Minibinder design against a bacterial dipeptidylpeptidase IV N-terminal domain-containing protein

A tryptophan, set in a loop between two glutamates, was the most distinctive residue of the site on this target, a bacterial dipeptidylpeptidase IV N-terminal domain-containing protein. Nearby lay a strand whose backbone was open to pairing with a binder. Every structure and effect described here was predicted, and none rests on a measurement.

Target sequence: MYNINYRRSDNHIEFLQSEEGTNKILIDDISSKPEVSPNGKKVIYLSPYEWEALSSLYLFDLETGENKELVGPSEEQFVPKYAIWIDDDHIAYTFAYAYGTISDGGNVYIYQISENRIHKVTDWDSKTQAVRIEYDGKVIKYEGVQYIDKEMNQYKEIDGELEIQLYLS

Starting 75-residue minibinder: GVKVRRSYKFLFQAKPGEVEAILEMIAEYLKFVEKKAEEAEADLRTQLIVYKDGAIKFFIVIDVDLENDSKLNGL

Structure prediction before any mutation:
Amino acid sequence: MYNINYRRSDNHIEFLQSEEGTNKILIDDISSKPEVSPNGKKVIYLSPYEWEALSSLYLFDLETGENKELVGPSEEQFVPKYAIWIDDDHIAYTFAYAYGTISDGGNVYIYQISENRIHKVTDWDSKTQAVRIEYDGKVIKYEGVQYIDKEMNQYKEIDGELEIQLYLS
Amino acid sequence: GVKVRRSYKFLFQAKPGEVEAILEMIAEYLKFVEKKAEEAEADLRTQLIVYKDGAIKFFIVIDVDLENDSKLNGL
């Protein structure tokens, strides 16, 4: 069984097998704060967690110590930028252009762990983007932006709700 | 009715041998940016990344209501 130490001084994750006192796994890159699954058995994190980086979403198994990349950069350089647990088998995330520090949101997806399957929840054009998401037990609630200019420098703030129950069966 | 906002982004990079001199320049620029952002009622975000070899990246992002954009002239 691994325990989590998130070093806030440099934003690095350590997984420590304290019961045996022998194994320490350091995630090499600056990483997001790890989020533990509802049943406490798994962790998700984004790494590297920098503005304008080719980041991936990872799954760490606290029982086995296995570390798996779930979602990596696309050929178009889109990356996962915000991720949450829905339940023990489903993770929601935003998928955004890596080098858009101002424009740091995108469409919403769900990763199903058991089937290694991705569902695209939204299919917005590039000017409509979810930046932050949360799950209330029924719907995904998002906050985001809607760009109004071609250069994507001017925007309005938006929010909304997404029905996702059909993706969880 | 929803306000239109505008964003600005600045990136500074330094190699290990350059960091001390560039940090002084960044600190002076950041004071100027903080003052301009306060005057424009803008949101200011920064991220500093320090690498193992001592290199750095420093990002500044400013978001402002479009009606106040002219108060940021001179950035």

The binder's first strand paired with the target through backbone hydrogen bonds, from Arg5 to target Tyr155 and from Ser7 to target Asn153. Its second and third strands placed Gln47, Phe59 and Val61 against target Trp51. Each variant below was made by swapping binder residues in the parent sequence, meaning the best design up to that point.

Given Ser7Phe and Asp63Trp, the model expected essentially unaltered binding, and the parent sequence was kept. On the first strand, Phe7 lay against target Trp51, Glu52, Gly100 and Thr101, while Trp63, on the third, gave up the aspartate's hydrogen bond to target Tyr155. The binder also slid, so that its Lys3 replaced Arg5 in pairing with Tyr155. Gains and losses may have cancelled.

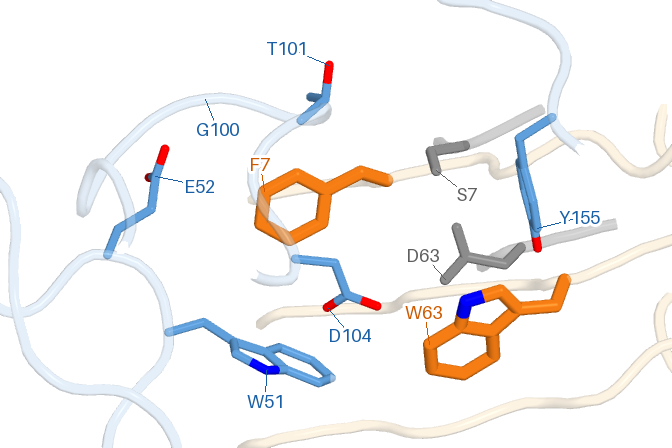
Ser7Phe and Asp63Trp, with the old binder laid onto the new pose, old side chains in gray, new ones in orange, and target residues including Trp51, Glu52 and Tyr155 in blue. Dashes in these pictures mark polar contacts in a single prediction; only those that persist from model to model count as bonds in the text.

Arg5Leu with Phe59Ala was likely a large setback. Binder Arg5 had hydrogen-bonded to target Tyr155 and rested against Glu157, and binder Phe59 had covered target Trp51 and Glu52. Losing both a polar group and an aromatic ring probably cost too much, although the variant could not be placed reliably enough to check.

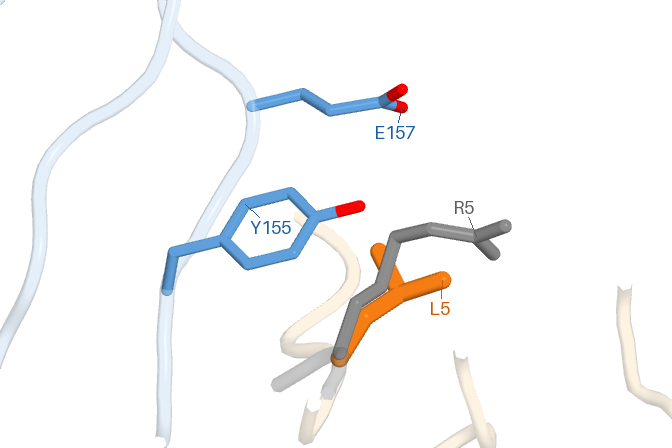
Arg5Leu beside target Tyr155 and Glu157.

Arg5Asn with Leu66Val: a much worse binder in the prediction, again with no dependable pose. Asparagine is polar but lacks arginine's reach and charge, and valine is shorter than the second-helix leucine that had touched target Gln154. Either swap could have contributed.

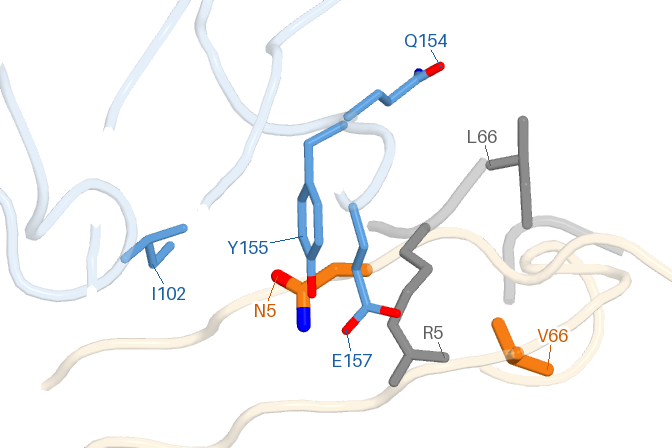
Arg5Asn and Leu66Val laid onto the earlier design's pose, with target Ile102, Gln154, Tyr155 and Glu157.

Scoring Arg5Tyr with Tyr8Ile suggested far poorer binding to the target. This variant's placement was also uncertain. Binder Tyr8, on the first strand, had only grazed target Ile102, so the missing arginine, shared with the previous two variants, was the likelier cause.

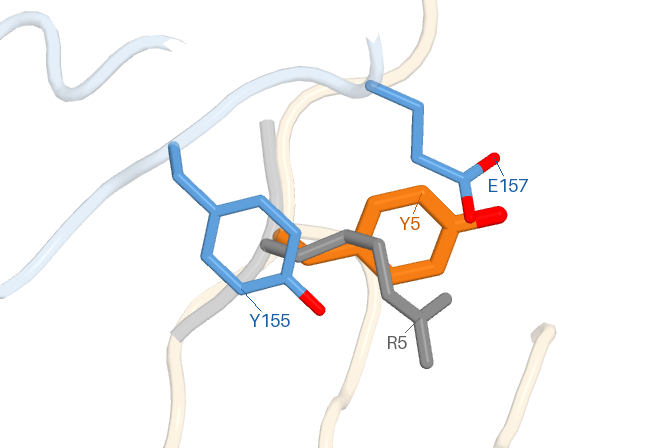
Arg5Tyr beside target Tyr155 and Glu157.

With Val50Pro and Tyr51Arg on the second strand, the model expected diminished binding. Binder Tyr51 had hydrogen-bonded to target Glu50, whereas neither new residue held a lasting contact. The salt bridge from binder Lys9 to target Glu52 went too. Proline lacks a backbone amide hydrogen and may have disturbed the sheet.

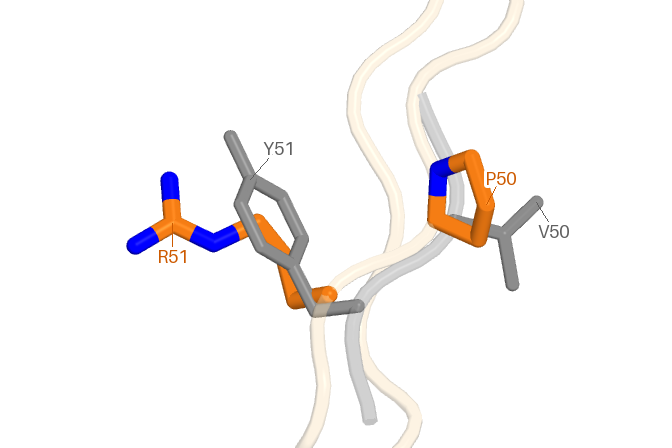
Tyr51Arg and Val50Pro, with the old binder laid onto the new pose and no target residue near enough to draw.

Val2Ala with Phe59Asn was likely a wash. Near the binder's N-terminus, alanine lost the valine's packing against target Lys156, while Asn59 still met target Trp51 but no longer Glu52. The binder again slid to pair its Lys3 with target Tyr155, which may have offset the smaller side chains.

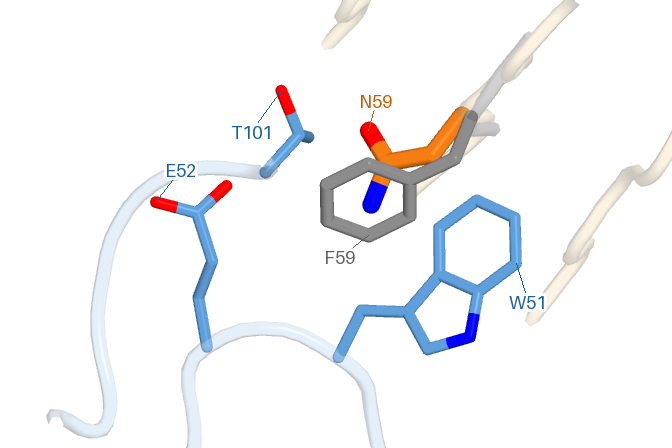
Phe59Asn with target Trp51, Glu52 and Thr101.

Tyr51Arg with Val61Ile: a worse binder, as modelled. This time the arginine formed salt bridges with target Asp29 and Glu50, and the isoleucine stayed against target Trp51. However, binder Arg5 lost a hydrogen bond to target Tyr155, and binder Ser7 lost its hold on target Ile102 and Asn153. The new charge pairs apparently did not repay a loosened first strand.

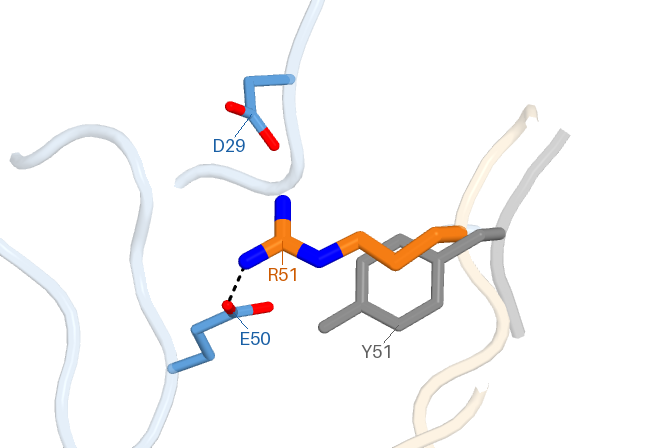
Tyr51Arg with target Asp29 and Glu50.

Scoring Ala55Gln with Lys57Leu suggested better predicted binding, and this variant became the parent sequence. Neither new third-strand residue touched the target consistently, and the old lysine had only brushed target Glu50. The binder slid, its Lys3 pairing with target Tyr155 and its Val2 settling against target Ile148 and Gln154. A similar slide had earlier brought no benefit, so the contacts did not fully explain the gain.

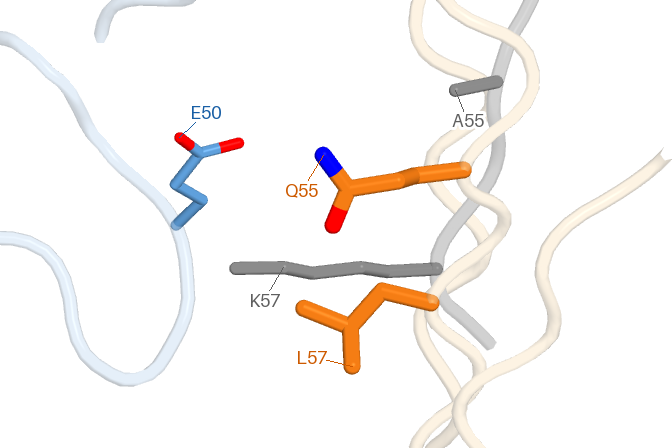
Lys57Leu and Ala55Gln with target Glu50.

Given Lys3Trp and Asp63Ile, the model expected weaker binding than for the new parent sequence. Trp3 kept the backbone pairing with target Tyr155 but removed a positive charge beside target Glu157. Ile63 traded a hydrogen bond to Tyr155 for packing against target Trp51 and Thr101. Polar side chains may have suited this patch better.

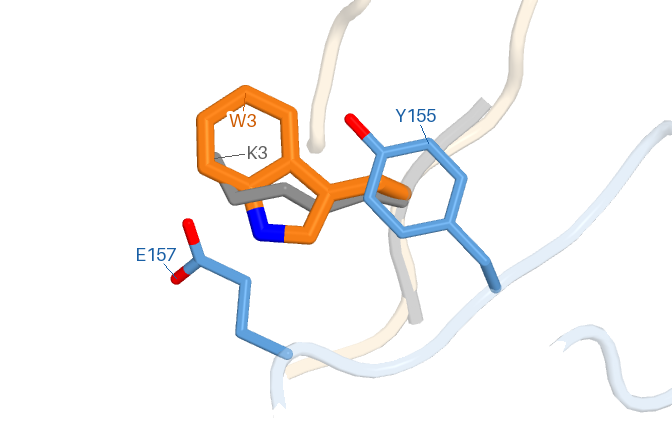
Lys3Trp with target Tyr155 and Glu157.

Arg45Ala with Val61Ala was likely a setback. Arg45, on the binder's second strand, had lain against target Trp51 and formed a salt bridge with target Asp104, whereas alanine hardly reached the tryptophan. Ala61 still touched Trp51 but lost target Thr101. Together the swaps appeared to leave the indole ring less enclosed.

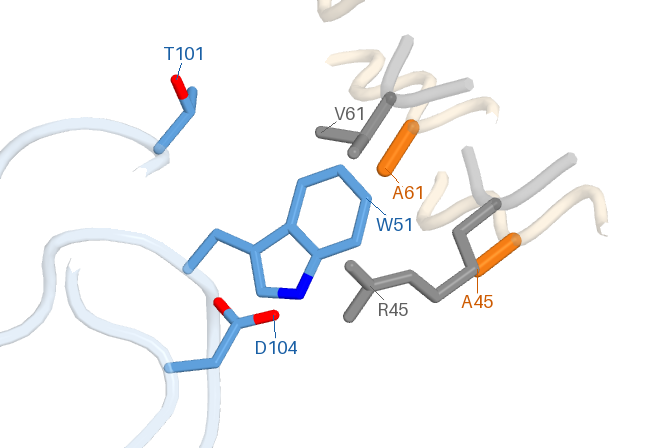
Val61Ala and Arg45Ala with target Trp51, Thr101 and Asp104.

Glu41Gly with Thr46Ile: a far worse binder by prediction. Neither position, one in a loop and one on the second strand, had much target contact before or after. Yet the binder slipped back to its earlier alignment, with its Arg5 opposite target Tyr155. An indirect effect on the binder's shape was possible, but the contacts did not reveal the cause.

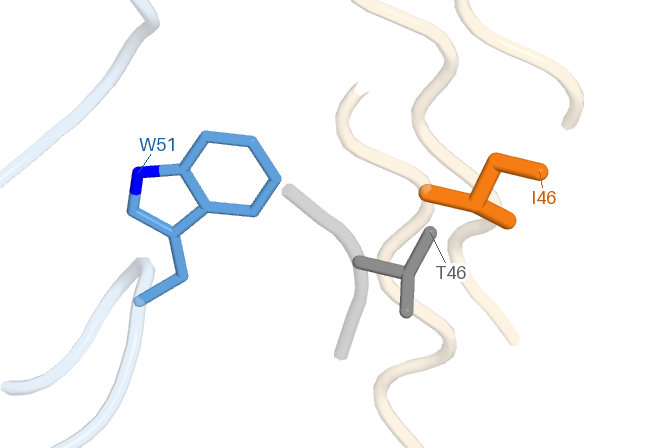
Thr46Ile with target Trp51.

Scoring Leu66Pro with Ser70Ala pointed to poorer predicted binding. Both lay in the binder's second helix, where Leu66 now only skimmed target Gln154, and neither replacement engaged the target. Binder Val2 and Lys3 lost packing against target Gln154 and Glu157, respectively, perhaps because proline disturbed the nearby structure.

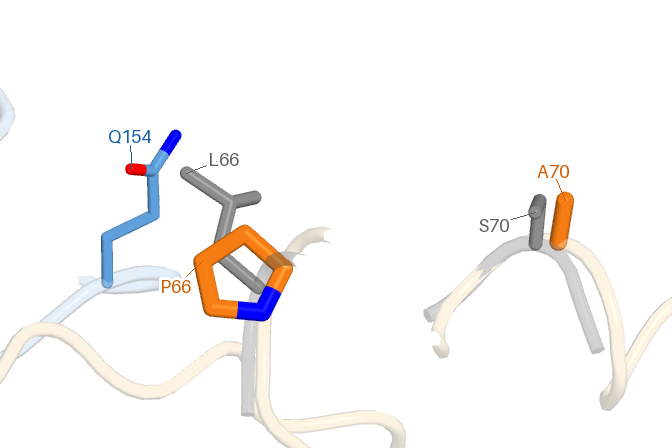
Leu66Pro and Ser70Ala with target Gln154.

For Ile49Leu and Asp63Pro, the model expected diminished binding. Leu49, on the second strand, touched target Ile30 as well as Glu50, but Pro63 lost the hydrogen bond to target Tyr155. Bonds from binder Arg5 to target Asn153 and from binder Ser7 to target Thr101 also disappeared, consistent with proline distorting the sheet.

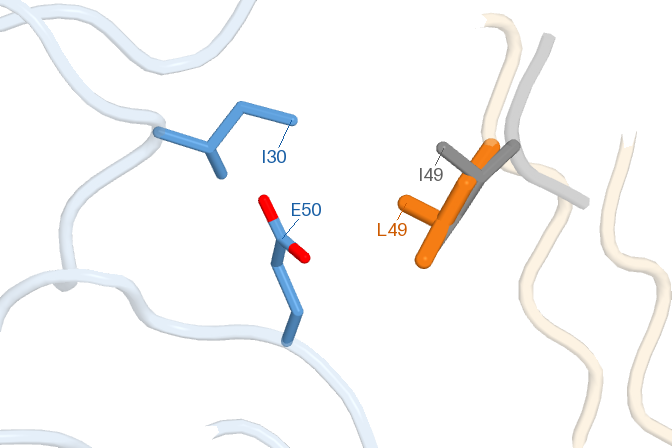
Ile49Leu with target Ile30 and Glu50.

Leu57Arg with Phe58His was likely an improvement, and both swaps entered the parent sequence. Where leucine had held no contact, Arg57 formed a salt bridge with target Glu50 and a hydrogen bond to the backbone of target Trp51. Binder Tyr51 also regained its bond to Glu50. Position 58 stayed out of the interface, so arginine's long, charged side chain was the more plausible contributor, though it was not tested alone.

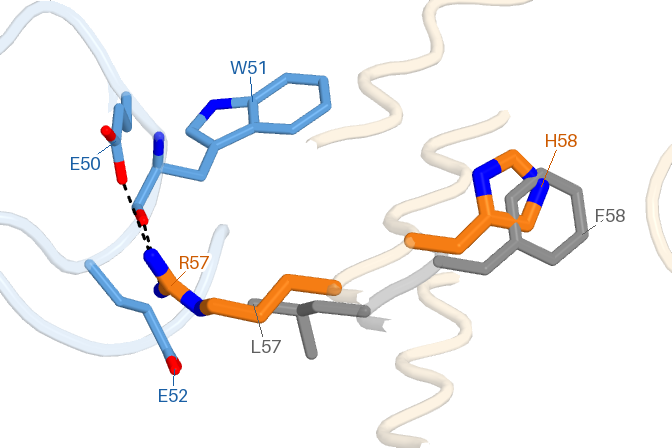
Leu57Arg and Phe58His with target Glu50, Trp51 and Glu52.

Tyr51Arg with Val61Ile, repeated on this parent sequence: a much worse binder, as computed. The arginine paired with target Glu50, but Ile61 lost the valine's contacts with target Trp51 and Thr101, and the first strand reverted to its starting alignment. The larger isoleucine may have fitted poorly there.

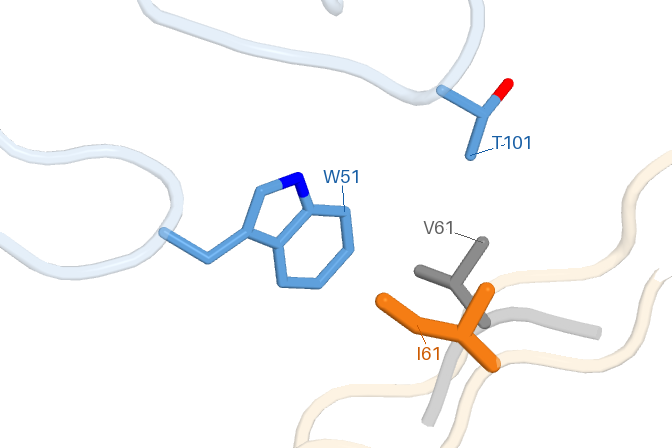
Val61Ile with target Trp51 and Thr101.

Scoring Gly1Asp with Val61Ser suggested a drop in predicted binding. The binder's first residue stayed at the margin of the interface. Ser61 kept target Trp51 but lost Thr101, and binder Gln47 no longer packed against the tryptophan. A small polar side chain seemed a poor substitute for valine beside the ring.

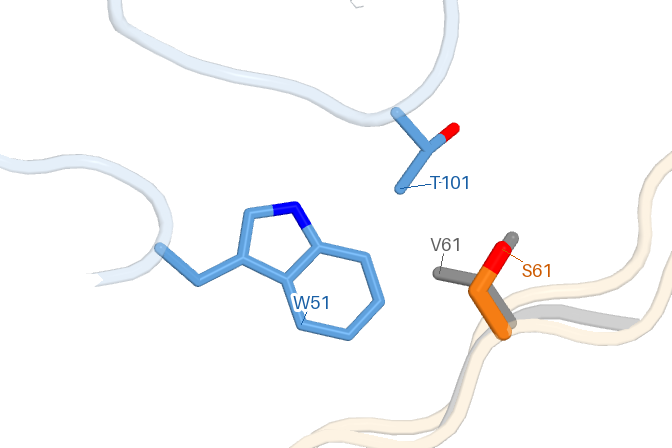
Val61Ser with target Trp51 and Thr101.

Given Tyr51Lys and Leu66Lys, the model expected improved binding, and both swaps were kept. Binder Lys51 replaced the tyrosine's hydrogen bond to target Glu50 with a salt bridge, and Lys66 turned a glancing contact with target Gln154 into a hydrogen bond. Either or both may have outweighed the lost packing of binder Val2 against Gln154.

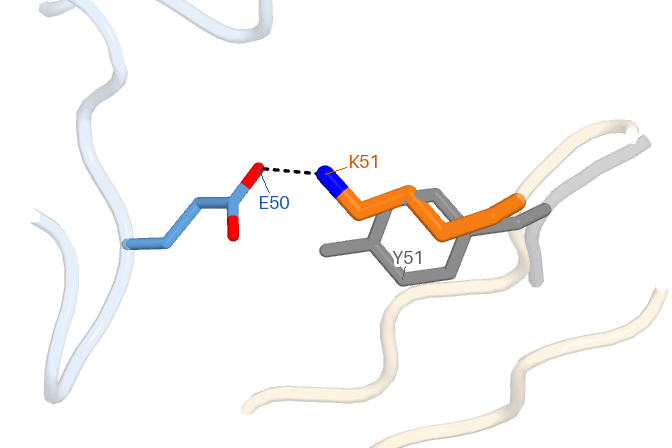
Tyr51Lys with target Glu50.

That variant was the best overall and was predicted to bind far better than the starting design. Relative to the start, it carried Tyr51Lys, Ala55Gln, Lys57Arg (by way of leucine), Phe58His and Leu66Lys, and its interface was modelled with confidence.

Final sequence: GVKVRRSYKFLFQAKPGEVEAILEMIAEYLKFVEKKAEEAEADLRTQLIVKKDGQIRHFIVIDVDKENDSKLNGL

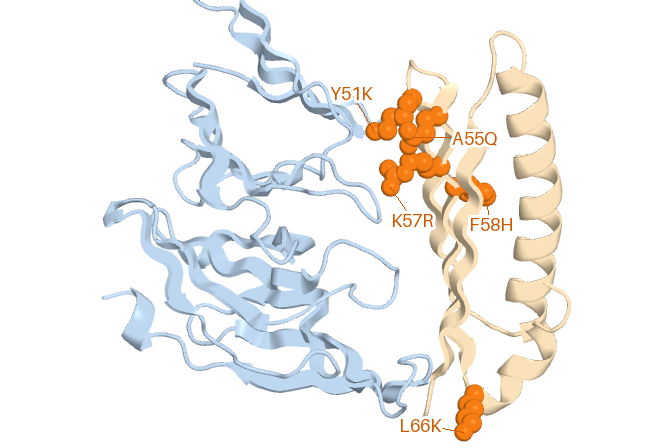
The whole final complex, with the target in pale blue, the binder in pale orange and side chains that differ from the start as orange spheres.

The predictions favored a binder whose first strand paired with the target, with Lys3 opposite target Tyr155 and Arg5 opposite target Asn153. In that alignment binder Arg5 also formed a salt bridge with target Asp104, and binder Val2 lay against target Ile148 and Lys156. Polar side chains at binder positions 7, 63 and 66 supplied hydrogen bonds to target Thr101, Tyr155 and Gln154, respectively.

Around target Trp51, the predictions favored close packing by binder Arg45, Gln47, Phe59 and Val61, surrounded by positive charge: Lys9 for target Glu52, Arg45 for target Asp104, and Lys51 and Arg57 for target Glu50. They disfavored replacing binder Arg5, making Val61 larger, smaller or polar, and putting proline into the strands or second helix. Variants with arginine at binder position 51 also fared worse, even when it formed salt bridges. Since all swaps came in pairs, these preferences were inferred, but added charge appeared to help only while the strand pairing and the packing around the tryptophan held.